Client: My target is a bacterial thymidylate synthase. The site is a stretch of beta sheet with neighbouring loops and helices.

The target sequence is: MNMENILTFKDRNELRTWFLNISDQFPFCWLYVSIKPKENTLLYLDVVEEAICFGWIDSVKVSYKEGVFLQRISPRRKKSHWTELNKERARRLIKLGYMTKKGYETLPDLDSTYLFDEIILNKLEESNVLDTFKSFPILYQIIRMDSIIQVKEQKLLFEKRIHKLISETKLGKMYGSWNDFGRLIDY

The starting minibinder, 66 residues long, is: NKLTEEEYQKFKGEVKQLFKKMIEQGFTIIDIMQTIEKVLEALEGDERALRRMEQFLTMFFDGDEE

Predicted complex (target, then binder):
Amino acid sequence: MNMENILTFKDRNELRTWFLNISDQFPFCWLYVSIKPKENTLLYLDVVEEAICFGWIDSVKVSYKEGVFLQRISPRRKKSHWTELNKERARRLIKLGYMTKKGYETLPDLDSTYLFDEIILNKLEESNVLDTFKSFPILYQIIRMDSIIQVKEQKLLFEKRIHKLISETKLGKMYGSWNDFGRLIDY
Amino acid sequence: NKLTEEEYQKFKGEVKQLFKKMIEQGFTIIDIMQTIEKVLEALEGDERALRRMEQFLTMFFDGDEE
Repeated sequence: MNMENILTFKDRNELRTWFLNISDQFPFCWLYVSIKPKENTLLYLDVVEEAICFGWIDSVKVSYKEGVFLQRISPRRKKSHWTELNKERARRLIKLGYMTKKGYETLPDLDSTYLFDEIILNKLEESNVLDTFKSFPILYQIIRMDSIIQVKEQKLLFEKRIHKLISETKLGKMYGSWNDFGRLIDY
Repeated sequence: NKLTEEEYQKFKGEVKQLFKKMIEQGFTIIDIMQTIEKVLEALEGDERALRRMEQFLTMFFDGDEE
């Protein structure tokens, strides 16, 4: 564990070259990224996509400077959990032809129908927002449900996320990043 | 083996205090990142706890934890 695990790339193509030729030599790395487009800086979302393509995953992100973060990435473990958002990213990356052999070896089941949690659906029904929720795009429904299930063991956070979903749905509003700035729509 | 909720909350509290102390003592970002790696190594084999710790650390160091 030393400074050679902190890497700098100007753009997505340099990162992809590193994945192709060098990444097998690293147990993890930290990358300088930005959330919004920034000159000569990797875009966070591009890092997420390239990681999926090569069987890696993003994890801890630490603020570094104004608009710049250090993002940890590492190889996926064989039984690692896949969020529904990352499954959709993988579906798109496969369709676009970006997925590599290494990425294919780590994929979960991408074809099974998502099963909504009955307890959460009942809470939406009790609050009279279930019909409105079901009127939103199916991907949005899945992403919101998955974000709540991810924290079911953290009681306060679990209830907070359910409350947020109910209140926004009562207003007829979708919220949160669920489509990667439009990338996951009409691909 | 997987941690119980109580064990996880205790561990999370210890990690929070560790990083607060490191910040107060002026440790470098490299030192902090190396310590993050050790914390994540301690959770190897417990994917749920690891994911929750990764989320916590992101919120803590991104400035959302307060």

Consultant: The binder meets that site mainly through its second and third helices. All structures and outcomes here are computed predictions, with no binding measurements behind them.

Client: What does the binder substitution M33A do?

Consultant: It brings a large predicted loss. M33, on helix 2, rests against the target's I6, W30 and L70, and with alanine the binder has no reliable placement. A methyl group is probably too small to cover that hydrophobic patch.

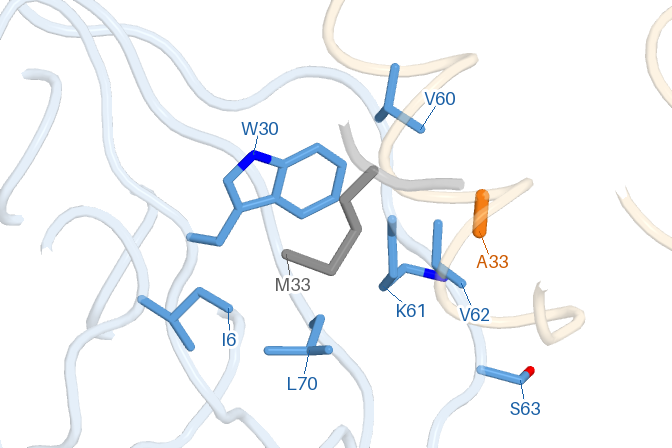
M33A laid onto the earlier design's pose, with the old side chain gray, the new one orange, and target residues including I6, W30 and L70 blue. In every panel, a dashed line is a polar contact in that particular model; the text follows the consensus of the predictions, so the two can differ.

Client: And E54W, on helix 3?

Consultant: It is predicted to be neutral. Glutamate lies against the target's S59 and V60, whereas tryptophan only grazes R72 and S74. Contacts elsewhere come and go, perhaps cancelling out. The starting design stays.

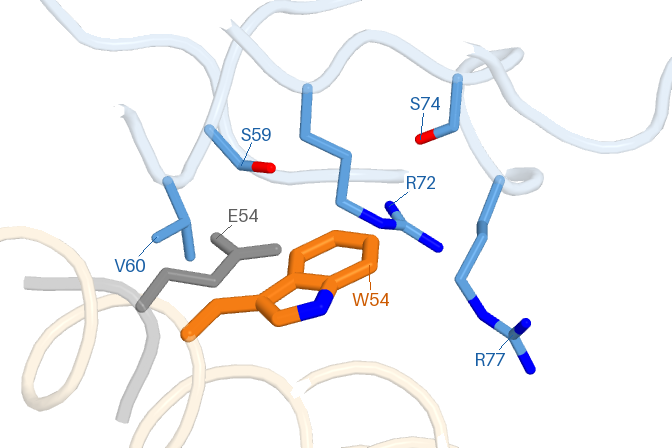
E54W with target residues S59, V60, R72, S74 and R77.

Client: What happens with L40W, on helix 2?

Consultant: The modelled interface deteriorates sharply. Leucine leans on the target's R72, and with tryptophan no dependable binding mode emerges. The ring system may be too bulky for that space.

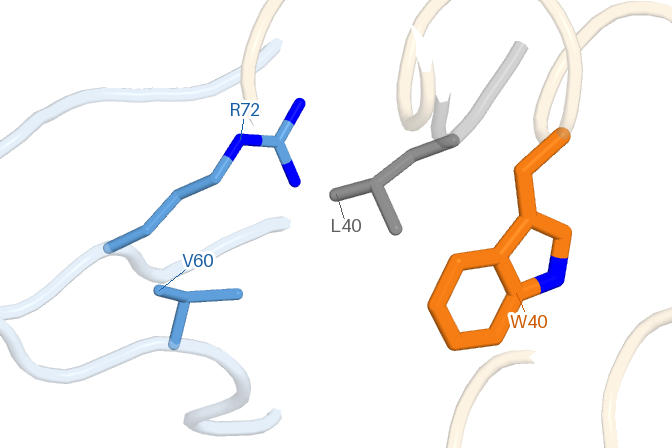
L40W with target residues V60 and R72.

Client: How does R48K fare?

Consultant: The modelled interface improves. Lysine keeps this helix 3 position's salt bridge to the target's E153, though arginine's packing there is lost. The binder's E47 and E54 both gain salt bridges to the target's R77, which may explain the benefit. This candidate becomes the best design so far.

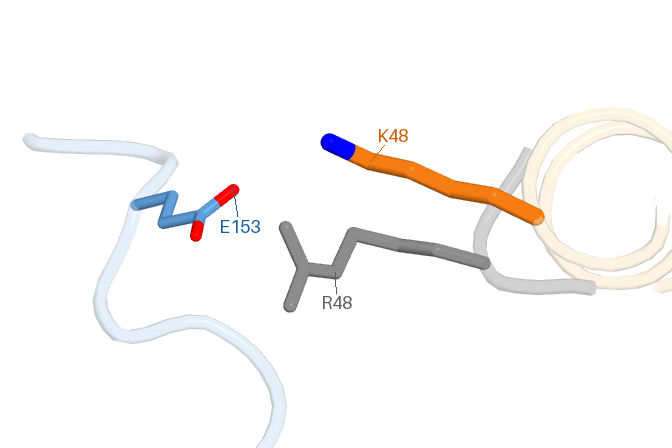
R48K beside target residue E153.

Client: What about adding L57M?

Consultant: That candidate is predicted to bind much more weakly. L57, on helix 3, sits against the target's V60, and methionine leaves the docking uncertain. Branched leucine may fit this strand better than a longer, flexible chain.

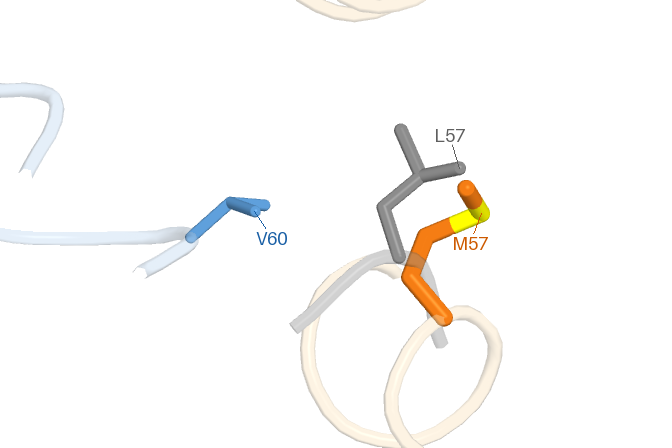
L57M beside target residue V60.

Client: And E37F, on helix 2?

Consultant: It is predicted to be severely damaging. Glutamate touches the target's F28, hydrogen bonds to W30 and forms a salt bridge with R72. Phenylalanine can supply neither polar interaction, which is probably why the binder finds no convincing position.

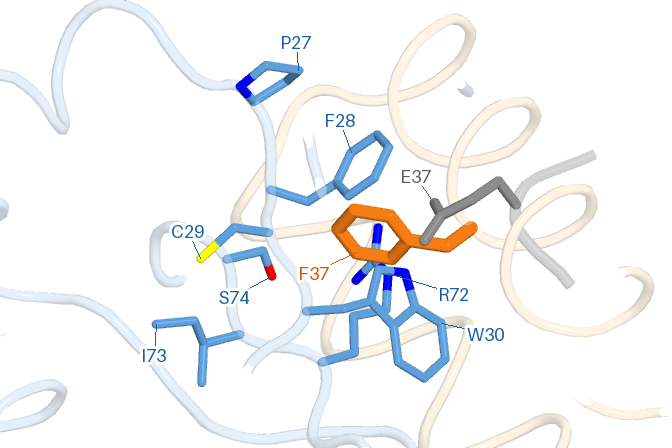
E37F laid onto the earlier design's pose, with target residues including F28, W30 and R72.

Client: What does Q34E do on the same helix?

Consultant: It is predicted to be tolerated, without a gain, so Q34 stays. Glutamine lies against the target's M1. The similarly shaped glutamate keeps that contact and hydrogen bonds to the M1 backbone.

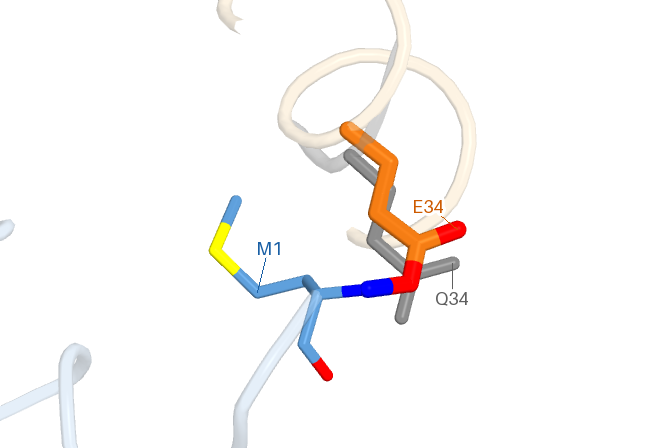
Q34E beside target residue M1.

Client: How about M33L?

Consultant: This candidate is predicted to bind more tightly. Leucine retains the target's I6 and W30 and trades L70 for M1. The binder's E37 also reaches M1, and the backbone of its F61 hydrogen bonds to the target's S63. Given the alanine result, the patch seems to need hydrophobic bulk, which leucine offers with less flexibility than methionine. R48K/M33L is now the best design so far.

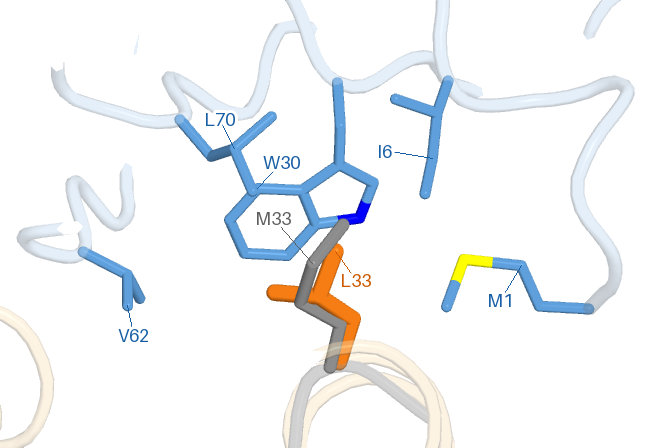
M33L with target residues M1, I6, W30, V62 and L70.

Client: What does L40D do to that design?

Consultant: It causes a large predicted loss. Leucine's contact with the target's R72 gives way to an unsettled complex. Although aspartate could in principle pair with arginine, this result and L40W suggest that the spot needs a medium-sized nonpolar group.

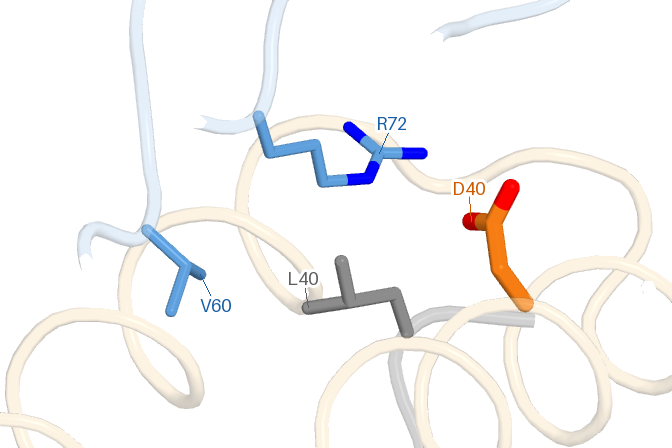
L40D laid onto the earlier design's pose, with target residues V60 and R72.

Client: And Q34L?

Consultant: The modelled interface deteriorates badly. In the best design so far, glutamine rests on the target's M1 and hydrogen bonds to its backbone. Leucine merely brushes M1 and N2, and the binder's I29, E37 and T58 lose contacts too. A polar tip may help hold the target's N-terminus.

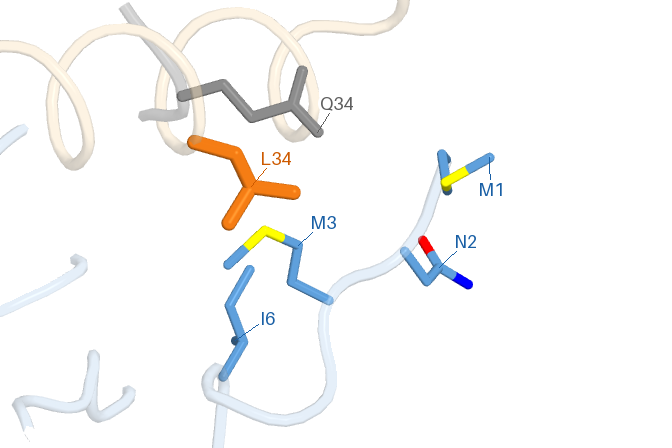
Q34L with target residues M1, N2, M3 and I6.

Client: What about Q34I?

Consultant: It too is predicted to be strongly deleterious. In place of glutamine's hold on the target's M1, there is no trustworthy arrangement of the chains. Isoleucine's side chain cannot hydrogen bond, which fits the same preference for a polar group.

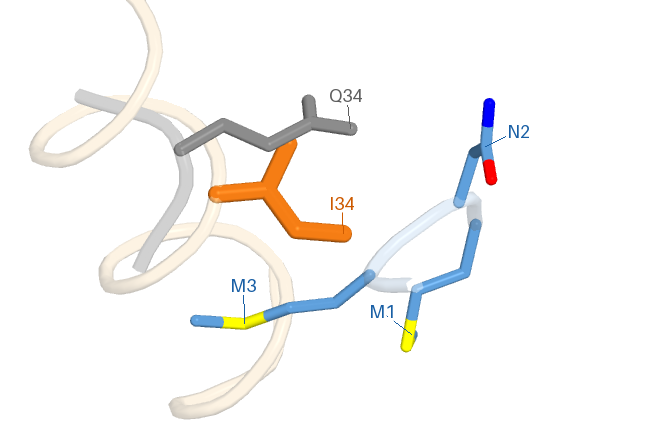
Q34I with target residues M1, N2 and M3.

Client: How does D62Y, on helix 3, fare?

Consultant: It gives a predicted gain. Aspartate hardly reaches the target's S63 in this background, while tyrosine lies against K61 and F69. The ring plausibly suits both the lysine's hydrocarbon stem and the aromatic neighbour. The binder's T58 and E65 also settle against K61, though some contacts elsewhere go. R48K/M33L/D62Y becomes the best design so far.

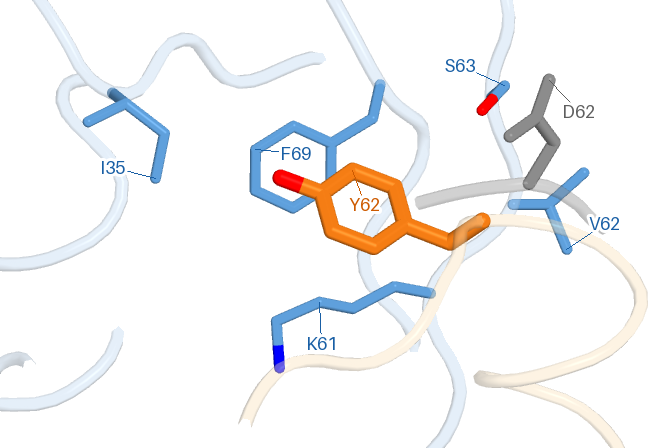
D62Y with target residues including K61, S63 and F69.

Client: What does I30E do, on helix 2?

Consultant: Predicted binding is essentially unchanged, so it is not kept. Isoleucine skims the target's M1, M3 and I6, and glutamate skims N2, M3 and I6. Such a peripheral position apparently has room for a charge.

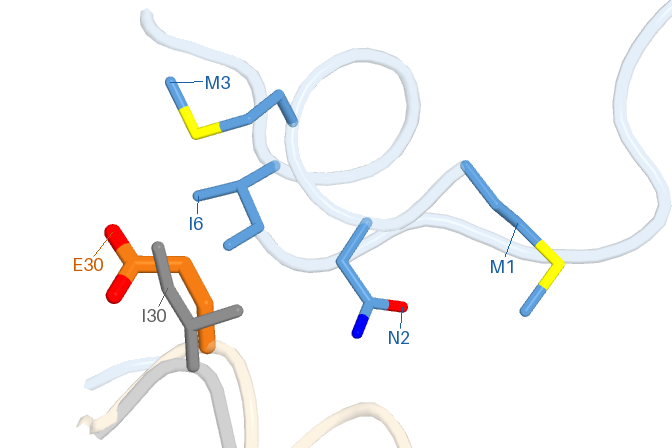
I30E with target residues M1, N2, M3 and I6.

Client: And E37G?

Consultant: That candidate is predicted to bind far more weakly. Glycine removes the side chain that engages the target's F28, W30 and R72, and the binder's placement becomes doubtful. It may also destabilize helix 2.

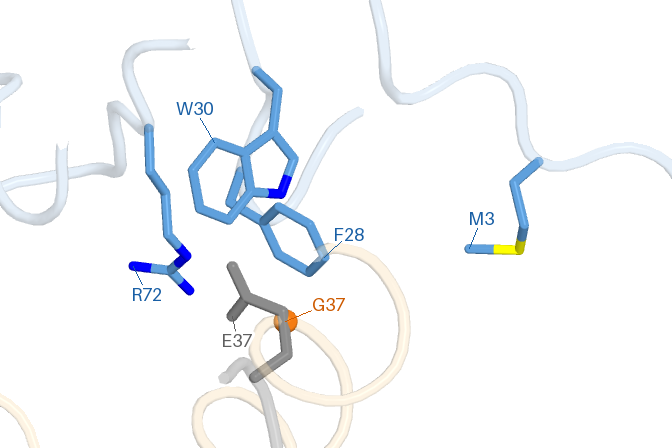
E37G with target residues M3, F28, W30 and R72.

Client: What about R52A, on helix 3?

Consultant: The substitution is predicted to be neutral, and R52 stays. Arginine touches the target's Q154 in the starting design but has no lasting contact in the best design so far. Alanine has none either, so there seems little to lose.

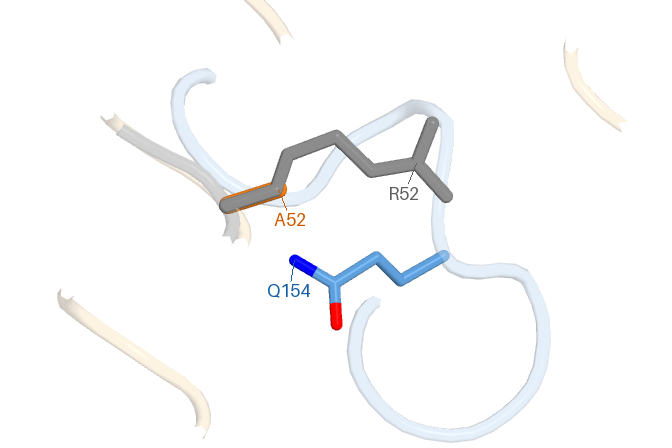
R52A with target residue Q154.

Client: How does E37R fare?

Consultant: The predicted loss is large. Arginine replaces glutamate's contacts to the target's F28, W30 and R72 with nothing persistent. The binder shifts, its E47 losing the salt bridge to the target's R77 and its E65 the packing against K61. Repulsion from R72 may add to the loss of the acidic group, which all three replacements here share.

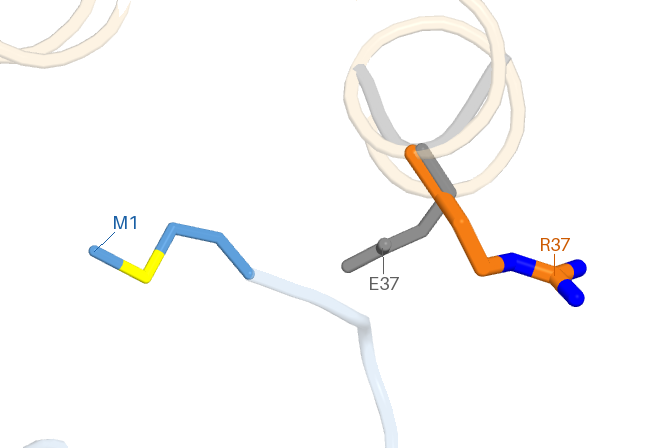
E37R with the old binder laid onto the new pose, and target residue M1.

Client: And I30V?

Consultant: The modelled interface holds about level, so I30 stays. Valine rests on the target's M3, where isoleucine only grazes M1, M3 and I6. As with I30E, this position appears to matter little.

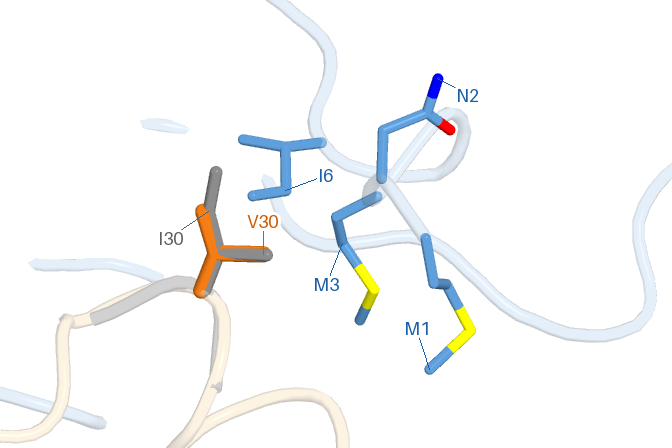
I30V with target residues M1, N2, M3 and I6.

Client: Which design is best overall?

Consultant: R48K/M33L/D62Y, which is predicted to bind far more tightly than the start and has a confidently modelled interface.

Its sequence is: NKLTEEEYQKFKGEVKQLFKKMIEQGFTIIDILQTIEKVLEALEGDEKALRRMEQFLTMFFYGDEE

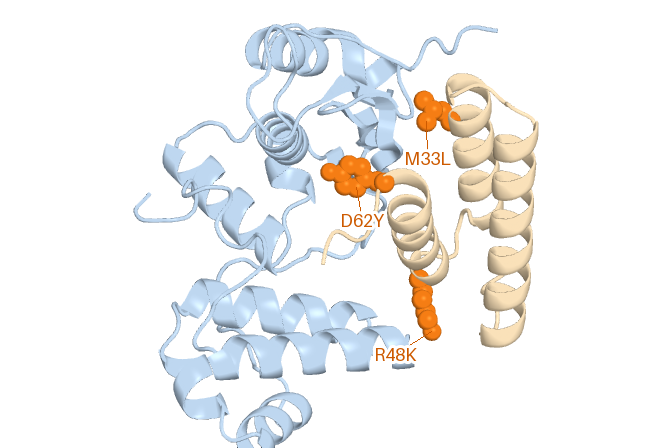
The whole final complex, with the target pale blue, the binder pale orange, and the binder's L33, K48 and Y62 as orange spheres.

Client: What does this target want from a binder?

Consultant: On helix 2, the predictions favor leucine at 33 against the target's I6, W30 and V62, glutamine or glutamate at 34 beside its N-terminus, glutamate at 37 for W30 and R72, and leucine at 40 against R72.

On helix 3, they favor lysine at 48 opposite the target's E153, leucine at 57 on V60, and tyrosine at 62 against K61 and F69. The binder's E47 and E54 pair with the target's R77, although 54 also tolerates tryptophan. Binder positions 30 and 52 accept the substitutions tried.

The predictions argue against shrinking 33 to alanine, putting leucine or isoleucine at 34, removing the acid at 37, placing a bulky ring or an acid at 40, and even the seemingly conservative methionine at 57.